Editing an antibody Fv against a Methylobacterium DUF6894 protein

The target was a DUF6894 domain-containing protein from Methylobacterium, or possibly one domain of it: MPLFYFHLHALSKLRQDEIGLELDSVEAAYLAAYHSVPGVAAELVREGLDPSQFKYVITNAKDRHLMTLPFSEALGAKVR

The starting binder was an antibody Fv with a heavy chain (HC) and a light chain (LC): VH: EVQLVESGGGLVQPGGSLRLSCAASGYTIGDHSTHWVRQAPGKGLEWVGYNVADVGDENYNEKFKGRFTISSDKSKNTAYLQMNSLRAEDTAVYYCSKDRRRSRLAYWGQGTLVTVSS VL: DIQMTQSPSSLSASVGDRVTITCRASQAIRNYLAWYQQKPGKAPKLLIYSASKLETGVPSRFSGSGSGTDFTLTISSLQPEDFATYYCQEGLSLPWTFGQGTKVEIK

Backbone model:
């Protein structure tokens, strides 16, 4: 199964994913990232940070950038 | 084999513009980070910014205040650094670079010299 | 921005010497620290990443250590091809910043 990395970016801060996750497809990677956002956002709030300033940058094992997922989009869609 | 070749450097007057090119081989530009780093004569290294065009991820050193823009043309496998409103202090060798995980600039071109002078 | 300060700015050494270069970050950067070698007229070459990991093809006489704010590059036995300028670079926060460089010259 392909290995995907879920890097967390906030403006200038880079929280790199050094472990990665084996998933069947890019679509599975998107869904995994999307479903993780509420939990990660709660952690960021506990740290005194604004989750709306964060995004995932999803890459494969060869450092190819596959997509970005802004937290504002994932959280906004869920509220509706 | 990853290779990067910069071009387009030269002499330009203050206030002018110049576009540098970074021809890549061994990987597809646009879905990888392209970084630009500059070095004034006799000075150290200074990060300019990066761009991943296909996914719209980019960041620039605020020092340049929007005067510099990184873009790419996937059909030519080439990245560009557009430099506007050039000043004498922008005189430097400009390198393009491809990063790898863990924030390393693993591949570098040979650099291209930009001289901003009257 | 994170500022990176290298010490010394330059040093003179003989072939065979043990050389130590230090780099200090203005705030903690964990292990997101890389070391580069640059020879005159050439692009920088990556030596060390993640503070202590040797890039493929780099001789084992190069080693890196440290975490947080204080980092060290060591060349265990200086060779003629090692006369160059060395730069540290933090990779935790954008803009990525480099130290001012350390020039290693022949004594």
């Amino acid at each position: 199964m392909p290995l995907f990395y879920f890097h967390l970016h906030a403006l200038s801060k880079l929280r790199q994913d050094e472990i990665g996750l084996e998933l069947d497809s890019v679509e599975a990677a998107y869904l995994a990232a999307y479903h993780s956002v509420p939990g990660v956002a709660a952690e960021l709030v506990r740290e005194g940070l604004d989750p709306s300033q964060f995004k995932y940058v999803i890459t494969n094992a060869k450092d190819r950038h596959l997509m970005t997922l802004p937290f504002s989009e994932a959280l906004g869609a869920k509220v509706r | 084999e990853v290779q990067l070749v910069e071009s387009g450097g030269g002499l330009v007057q203050p206030g002018g513009s110049l576009r540098l090119s970074c021809a890549a081989s061994g990987y597809t530009i646009g879905d990888h980070s392209t970084h630009w780093v500059r070095q004034a004569p006799g000075k150290g290294l200074e990060w300019v910014g990066y761009n991943v065009a296909d996914v719209g991820d980019e960041n620039y050193n605020e020092k340049f205040k929007g005067r510099f823009t990184i873009s790419s043309d996937k059909s030519k496998n080439t990245a560009y650094l557009q430099m506007n409103s050039l000043r004498a202090e922008d005189t430097a060798v400009y390198y393009c670079s491809k990063d790898r995980r863990r924030s390393r600039l693993a591949y570098w071109g040979q650099g291209t010299l930009v001289t901003v002078s009257s | 921005d994170i500022q990176m300060t290298q010490s010394p700015s330059s040093l003179s050494a003989s072939v065979g010497d043990r050389v130590t270069i230090t780099c200090r970050a203005s705030q903690a950067i964990r292990n997101y620290l890389a070391w580069y070698q640059q020879k005159p007229g050439k692009a920088p070459k990556l030596l060390i990443y993640s503070a202590s990991k040797l890039e493929t093809g780099v001789p084992s006489r190069f080693s890196g250590s440290g975490s947080g704010t204080d980092f060290t590059l060591t060349i265990s036995s200086l060779q003629p091809e090692d006369f160059a300028t060395y730069y540290c670079q933090e990779g935790l926060s954008l803009p990525w910043t480099f130290g001012q460089g350390t020039k290693v010259e022949i004594k």

The site spanned target strands and loops, mainly from Tyr5 to Glu18 and from Lys55 to His65. It offered the acidic Glu18 and Asp63, the basic Lys55 and Arg64, and the hydrophobic Leu14. Numbering is sequential along each chain, and residues without an HC or LC label belong to the target. All complexes were modeled, and all outcomes were predicted from those models rather than measured.

The starting design served as the current lead for the first mutant, HC S33N with HC R101W. HC Ser33 had hydrogen-bonded to target His65. HC Arg101, in CDR-H3, had rested against Tyr5, bonded to the Ala61 backbone, and held Asp63 by a salt bridge and a backbone hydrogen bond. The pair was expected to hurt badly. No reliable binding arrangement emerged, so the cause was uncertain, although tryptophan could not have replaced the charge facing Asp63.

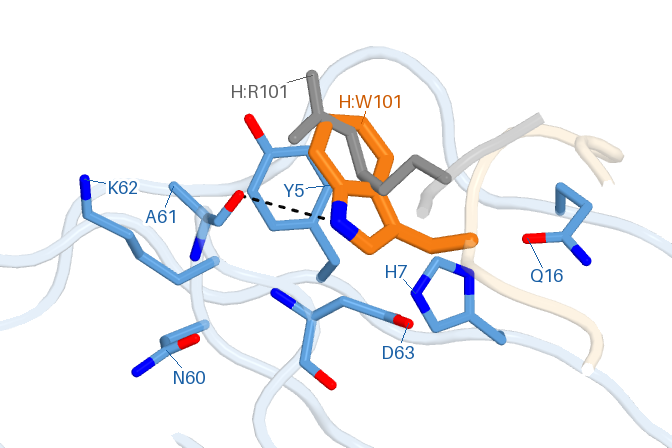
HC R101W is shown with the old side chain in gray, the new one in orange, and target residues including Tyr5, Ala61 and Asp63 in blue. In every panel, a dashed line is a polar contact in that particular model; a bond that most other predictions lack is treated as absent in the text.

HC D31V replaced a CDR-H1 aspartate that lay against target Arg64, formed a salt bridge with it, and bonded backbone to backbone with His65. This mutant was a far poorer predicted binder and could not be placed with confidence. A branched, hydrophobic side chain may have fitted poorly at this polar spot.

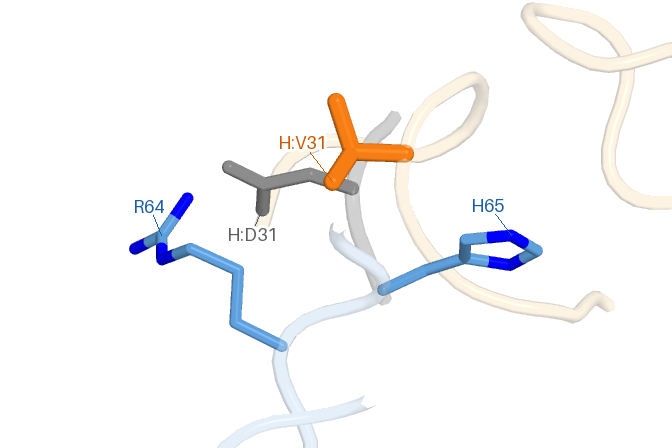
HC D31V is shown beside target Arg64 and His65.

In CDR-H2, HC V52P and HC D57N altered a valine that touched target His65 and an aspartate paired with Lys55. The calculation strongly disfavored the combination and gave no dependable complex. Proline might have distorted the loop, or the lost charge might have mattered.

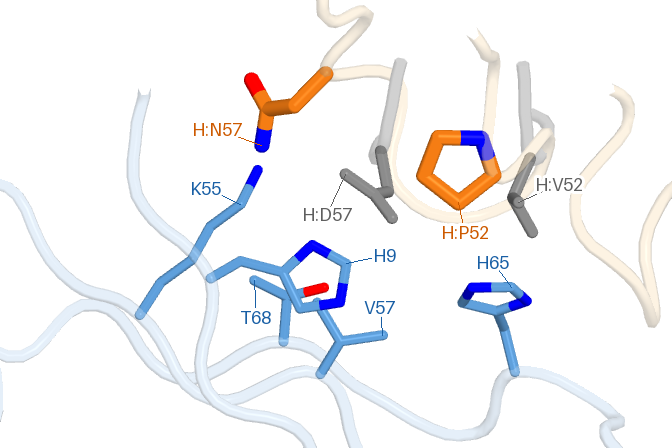
HC V52P and HC D57N appear with target residues including Lys55 and His65.

HC R101Y, made alone, put tyrosine in place of the arginine that reached target Tyr5, Ala61 and Asp63. It was expected to reduce affinity. Its contacts were uncertain, but a neutral ring was probably a poor substitute for a flexible cation beside Asp63.

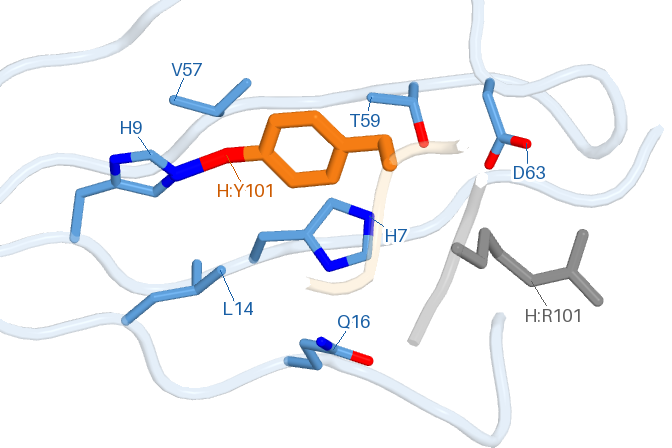
HC R101Y is drawn with target residues including His7, Gln16 and Asp63.

LC G91N added a side chain to a CDR-L3 glycine that only grazed target Leu14 and Gln16. The edit was expected to enhance affinity greatly, and this mutant became the current lead. The LC Asn91 backbone now hydrogen-bonded to Gln16. Elsewhere, HC Lys98 gained a salt bridge with Asp63, and HC Arg101 gained a hydrogen bond to Tyr5 and packing against Glu18. HC Val52 lost its contact with His65, and the salt bridges from HC Asp57 to Lys55 and HC Arg102 to Glu18 disappeared. Asparagine, being less flexible than glycine, may have steadied the loop and reseated the Fv.

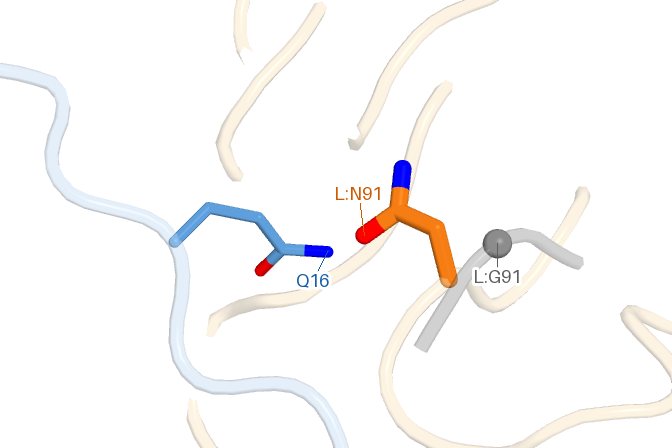
LC G91N is shown next to target Gln16.

HC H32S and HC R100L were then tried together. The histidine had bonded to the backbone of target Lys62 and Arg64 while lying against Asp63 and Arg64, and the arginine had formed a salt bridge with Asp63. The pair was predicted to be very harmful. No trustworthy complex resulted, and either edit could have loosened the hold on this target loop.

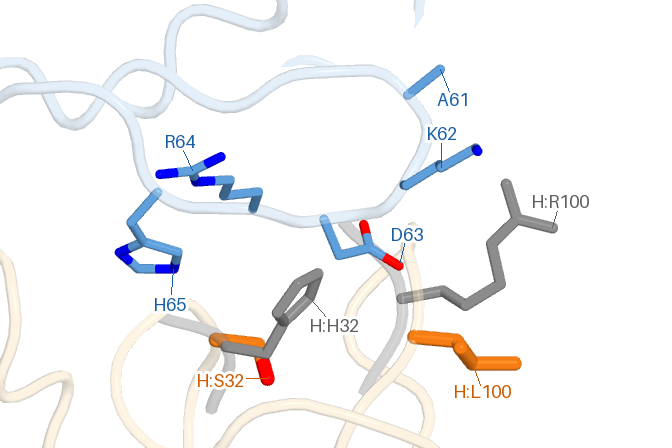
HC H32S and HC R100L appear with target Ala61 through His65.

Another mutant joined HC D99E to HC R101S. HC Asp99 had scarcely reached target Asp63, whereas HC Arg101 engaged Tyr5, His7, Glu18, Ala61 and Asp63. The result was a much poorer predicted binder with no clear placement. Serine was presumably too short to do the arginine's work, though the glutamate may have contributed.

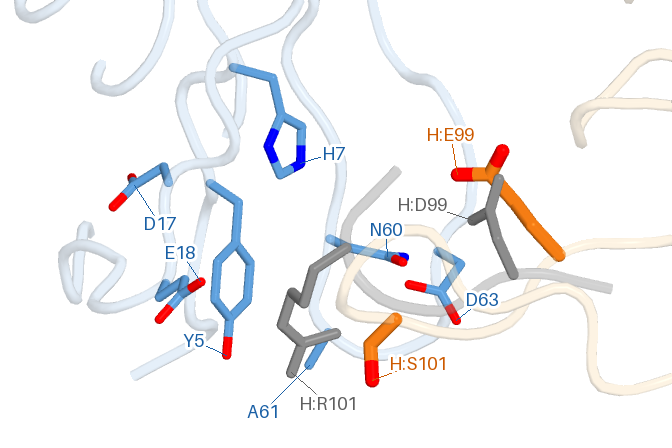
HC D99E and HC R101S are shown with target residues including Tyr5, Glu18 and Asp63.

HC D31L revisited the aspartate that paired with target Arg64 and bonded to the His65 backbone. Leucine was expected to reduce affinity sharply, and its contacts could not be assigned. Like valine, it may have brought too much hydrophobic bulk.

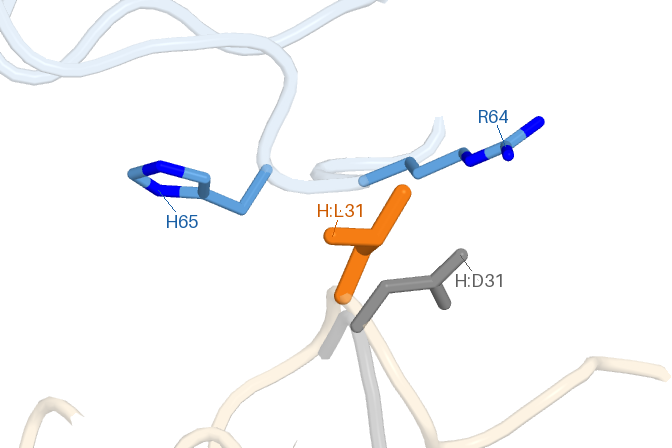
HC D31L is overlaid on the earlier design's pose, beside target Arg64 and His65.

LC L92Y and LC L94G changed two leucines whose backbones bonded to those of target Leu14 and Ser12, respectively. LC Leu94 also nestled against both target residues. This mutant was heavily disfavored by the calculation, which found no convincing fit. Glycine may have removed packing and slackened the loop, but a separate effect of tyrosine could not be excluded.

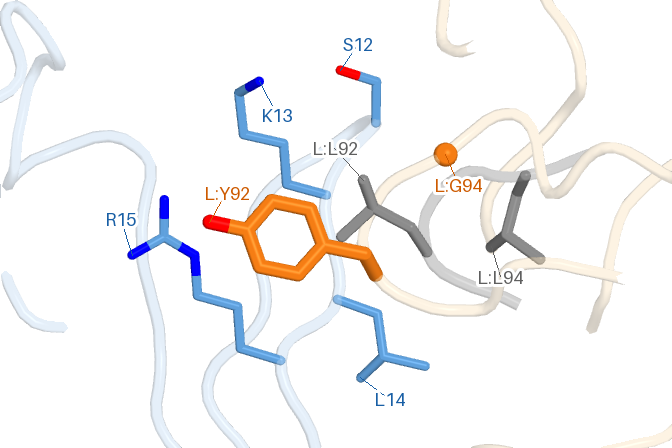
LC L92Y and LC L94G are drawn along target Ser12 through Arg15.

HC D31A was combined with LC L94F, changing the aspartate paired with target Arg64 and the leucine lying against Ser12 and Leu14. Together the edits were predicted to be helpful, and both joined LC G91N in the current lead. HC Ala31 gave up the salt bridge but kept the Arg64 packing and the His65 backbone bond, while LC Phe94 retained the leucine's contacts. New hydrogen bonds ran from HC Arg102 to the Asp63 backbone and from LC Ser93 to the Ser12 backbone. HC Lys98 lost its bridge to Asp63, and LC Trp96 its packing against Leu14. Alanine may have fitted where bulkier hydrophobic residues had not, and phenylalanine may have covered Leu14 better, but neither edit was tested alone.

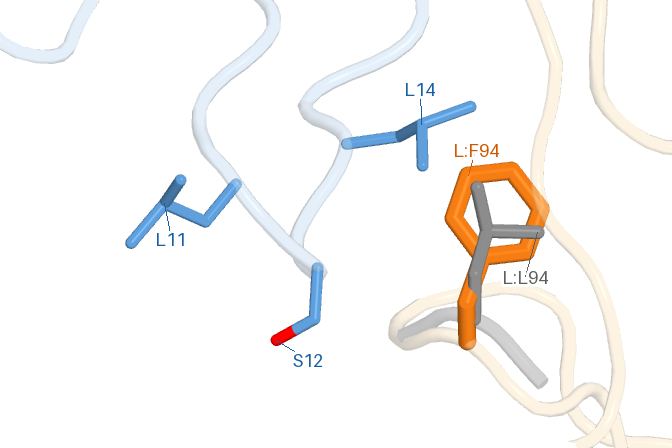
LC L94F is shown with target Leu11, Ser12 and Leu14.

In CDR-L1, LC Y32R replaced a tyrosine that leaned on target Gln16. It was expected to hurt considerably, and the model gave no reliable orientation. Gln16 may have been better served by a flat ring than by another cation near the arginine-rich CDR-H3.

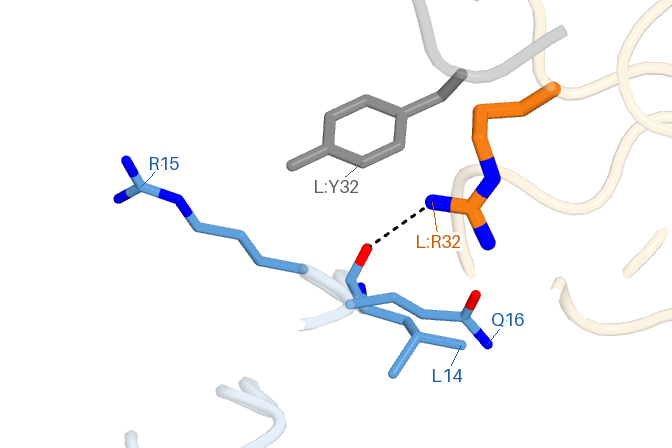
LC Y32R appears with target Leu14, Arg15 and Gln16.

HC R104M and LC S50A both lay near target Glu18, which formed a salt bridge with the arginine and only brushed the serine. The calculation strongly disfavored this mutant and left its placement unresolved. Loss of the charge pair was a plausible cause, though the two edits were not separated.

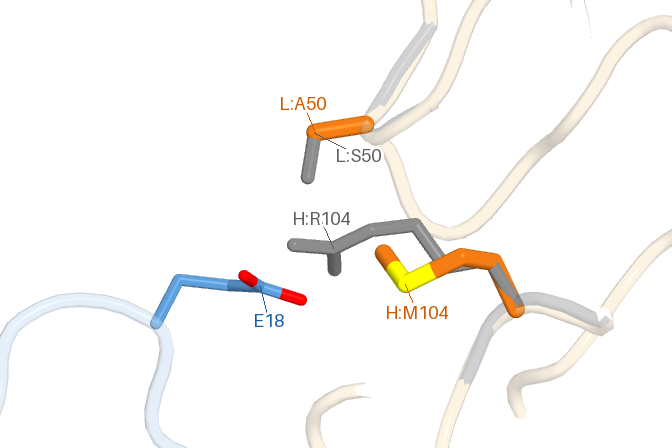
HC R104M and LC S50A are overlaid on the earlier design's pose, near target Glu18.

HC R100H with HC R101Y exchanged both arginines that formed salt bridges with target Asp63. A large drop in affinity was expected. No credible complex emerged, perhaps because two largely neutral rings could not balance that carboxylate.

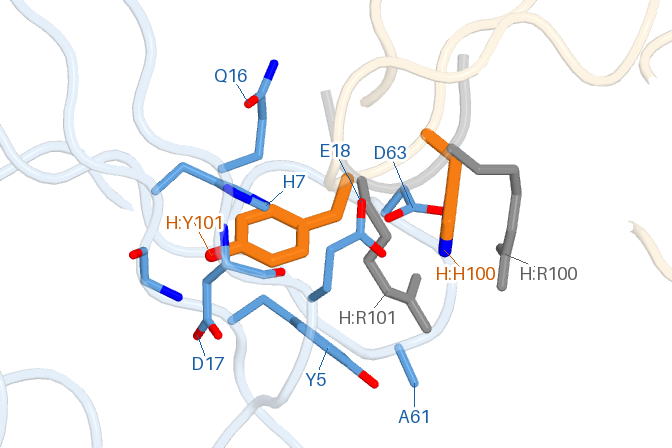
HC R100H and HC R101Y are laid onto the earlier design's pose, with target residues including Tyr5, Glu18 and Asp63.

LC N91G restored glycine in place of the asparagine whose backbone bonded to target Gln16. The reversion was predicted to be very harmful, so the asparagine stayed. Glycine again merely skimmed Leu14 and Gln16. HC Arg101 lost its Tyr5 hydrogen bond and Glu18 packing, and HC His32 lost its bond to Lys62. Added packing by HC Val52 against His65, and by HC Val55 against Met67 and Thr68, apparently did not compensate. This supported the idea that LC Asn91 helped position both chains.

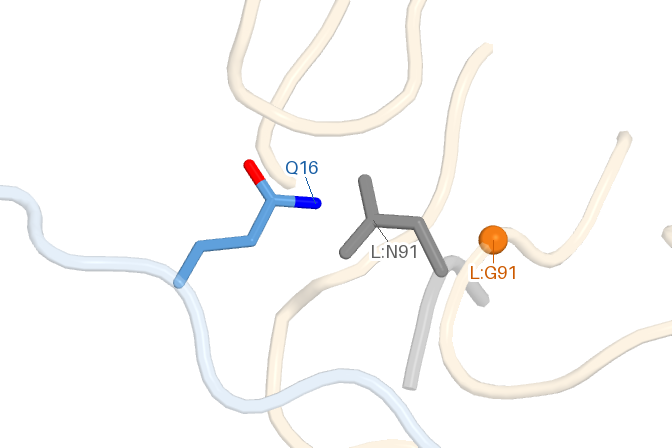
LC N91G is shown next to target Gln16.

HC K98D reversed the charge of a lysine that by then made only glancing contact with target Lys62 and Asp63. This was a far poorer predicted binder, with no well-defined complex. Such slight contacts did not explain the result, although repulsion from Asp63 or a change in CDR-H3 shape was possible.

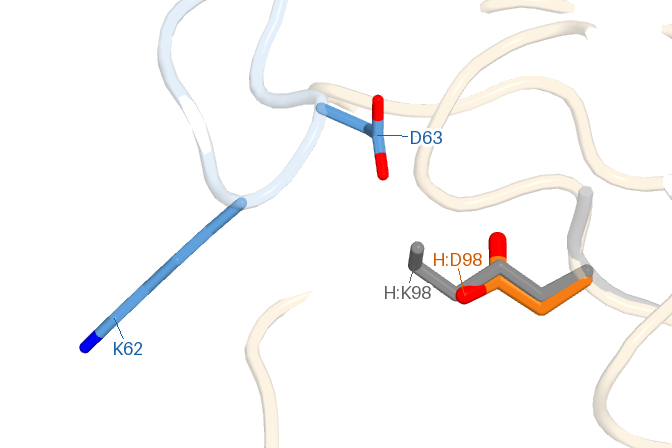
HC K98D is overlaid on the earlier design's pose, beside target Lys62 and Asp63.

HC D57H replaced an aspartate that hardly touched target His9 and Lys55 in the current lead. The edit was expected to hurt greatly, and its binding geometry remained uncertain. Direct contacts again offered little explanation, though a negative charge near Lys55 may have been useful even without a salt bridge.

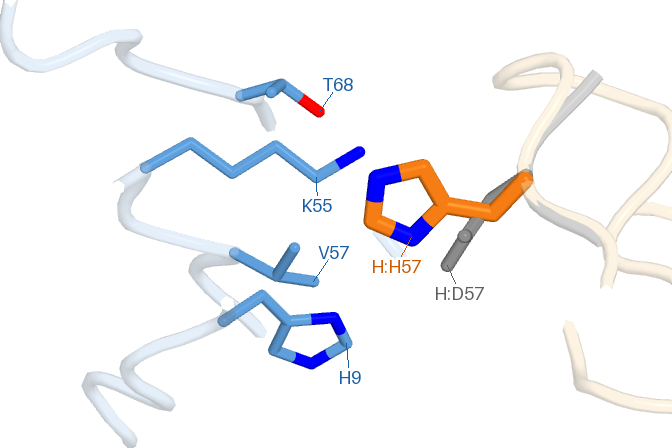
HC D57H is laid onto the earlier design's pose, with target His9, Lys55, Val57 and Thr68.

The best design overall carried HC D31A, LC G91N and LC L94F. It was a far better predicted binder than the start, with an interface modeled at moderate confidence.

Its sequence was: VH: EVQLVESGGGLVQPGGSLRLSCAASGYTIGAHSTHWVRQAPGKGLEWVGYNVADVGDENYNEKFKGRFTISSDKSKNTAYLQMNSLRAEDTAVYYCSKDRRRSRLAYWGQGTLVTVSS VL: DIQMTQSPSSLSASVGDRVTITCRASQAIRNYLAWYQQKPGKAPKLLIYSASKLETGVPSRFSGSGSGTDFTLTISSLQPEDFATYYCQENLSFPWTFGQGTKVEIK

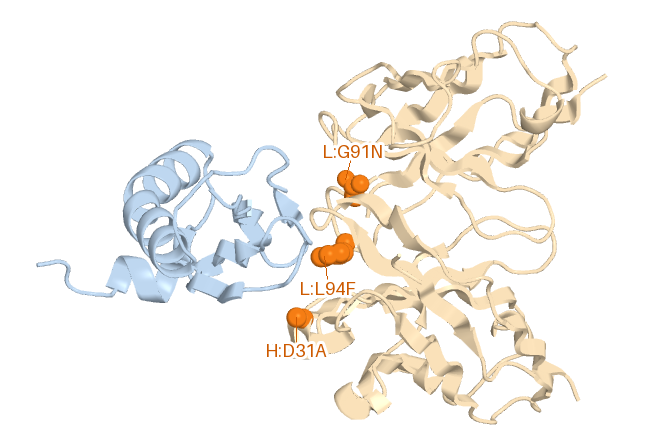
The whole final complex is shown with the target in pale blue, the binder in pale orange, and side chains that differ from the start as orange spheres.

Against this target, the predictions favored a positively charged CDR-H3, with HC Arg100 and HC Arg101 at target Asp63 and HC Arg104 at Glu18. They favored a CDR-L3 that used its backbone to bond to Ser12, Leu14 and Gln16, with asparagine at LC 91, the best-supported gain, and a large hydrophobic residue at LC 94. The rings of HC His32 and LC Tyr32 stayed against the Asp63 loop and Gln16, respectively, while HC 31 accepted aspartate or, alongside LC Phe94, alanine. Single edits argued against valine or leucine at HC 31, histidine at HC 57, aspartate at HC 98, tyrosine at HC 101, arginine at LC 32 and glycine at LC 91. The preferences at HC 32, HC 100, HC 104 and LC 94 rested on paired edits and were less certain.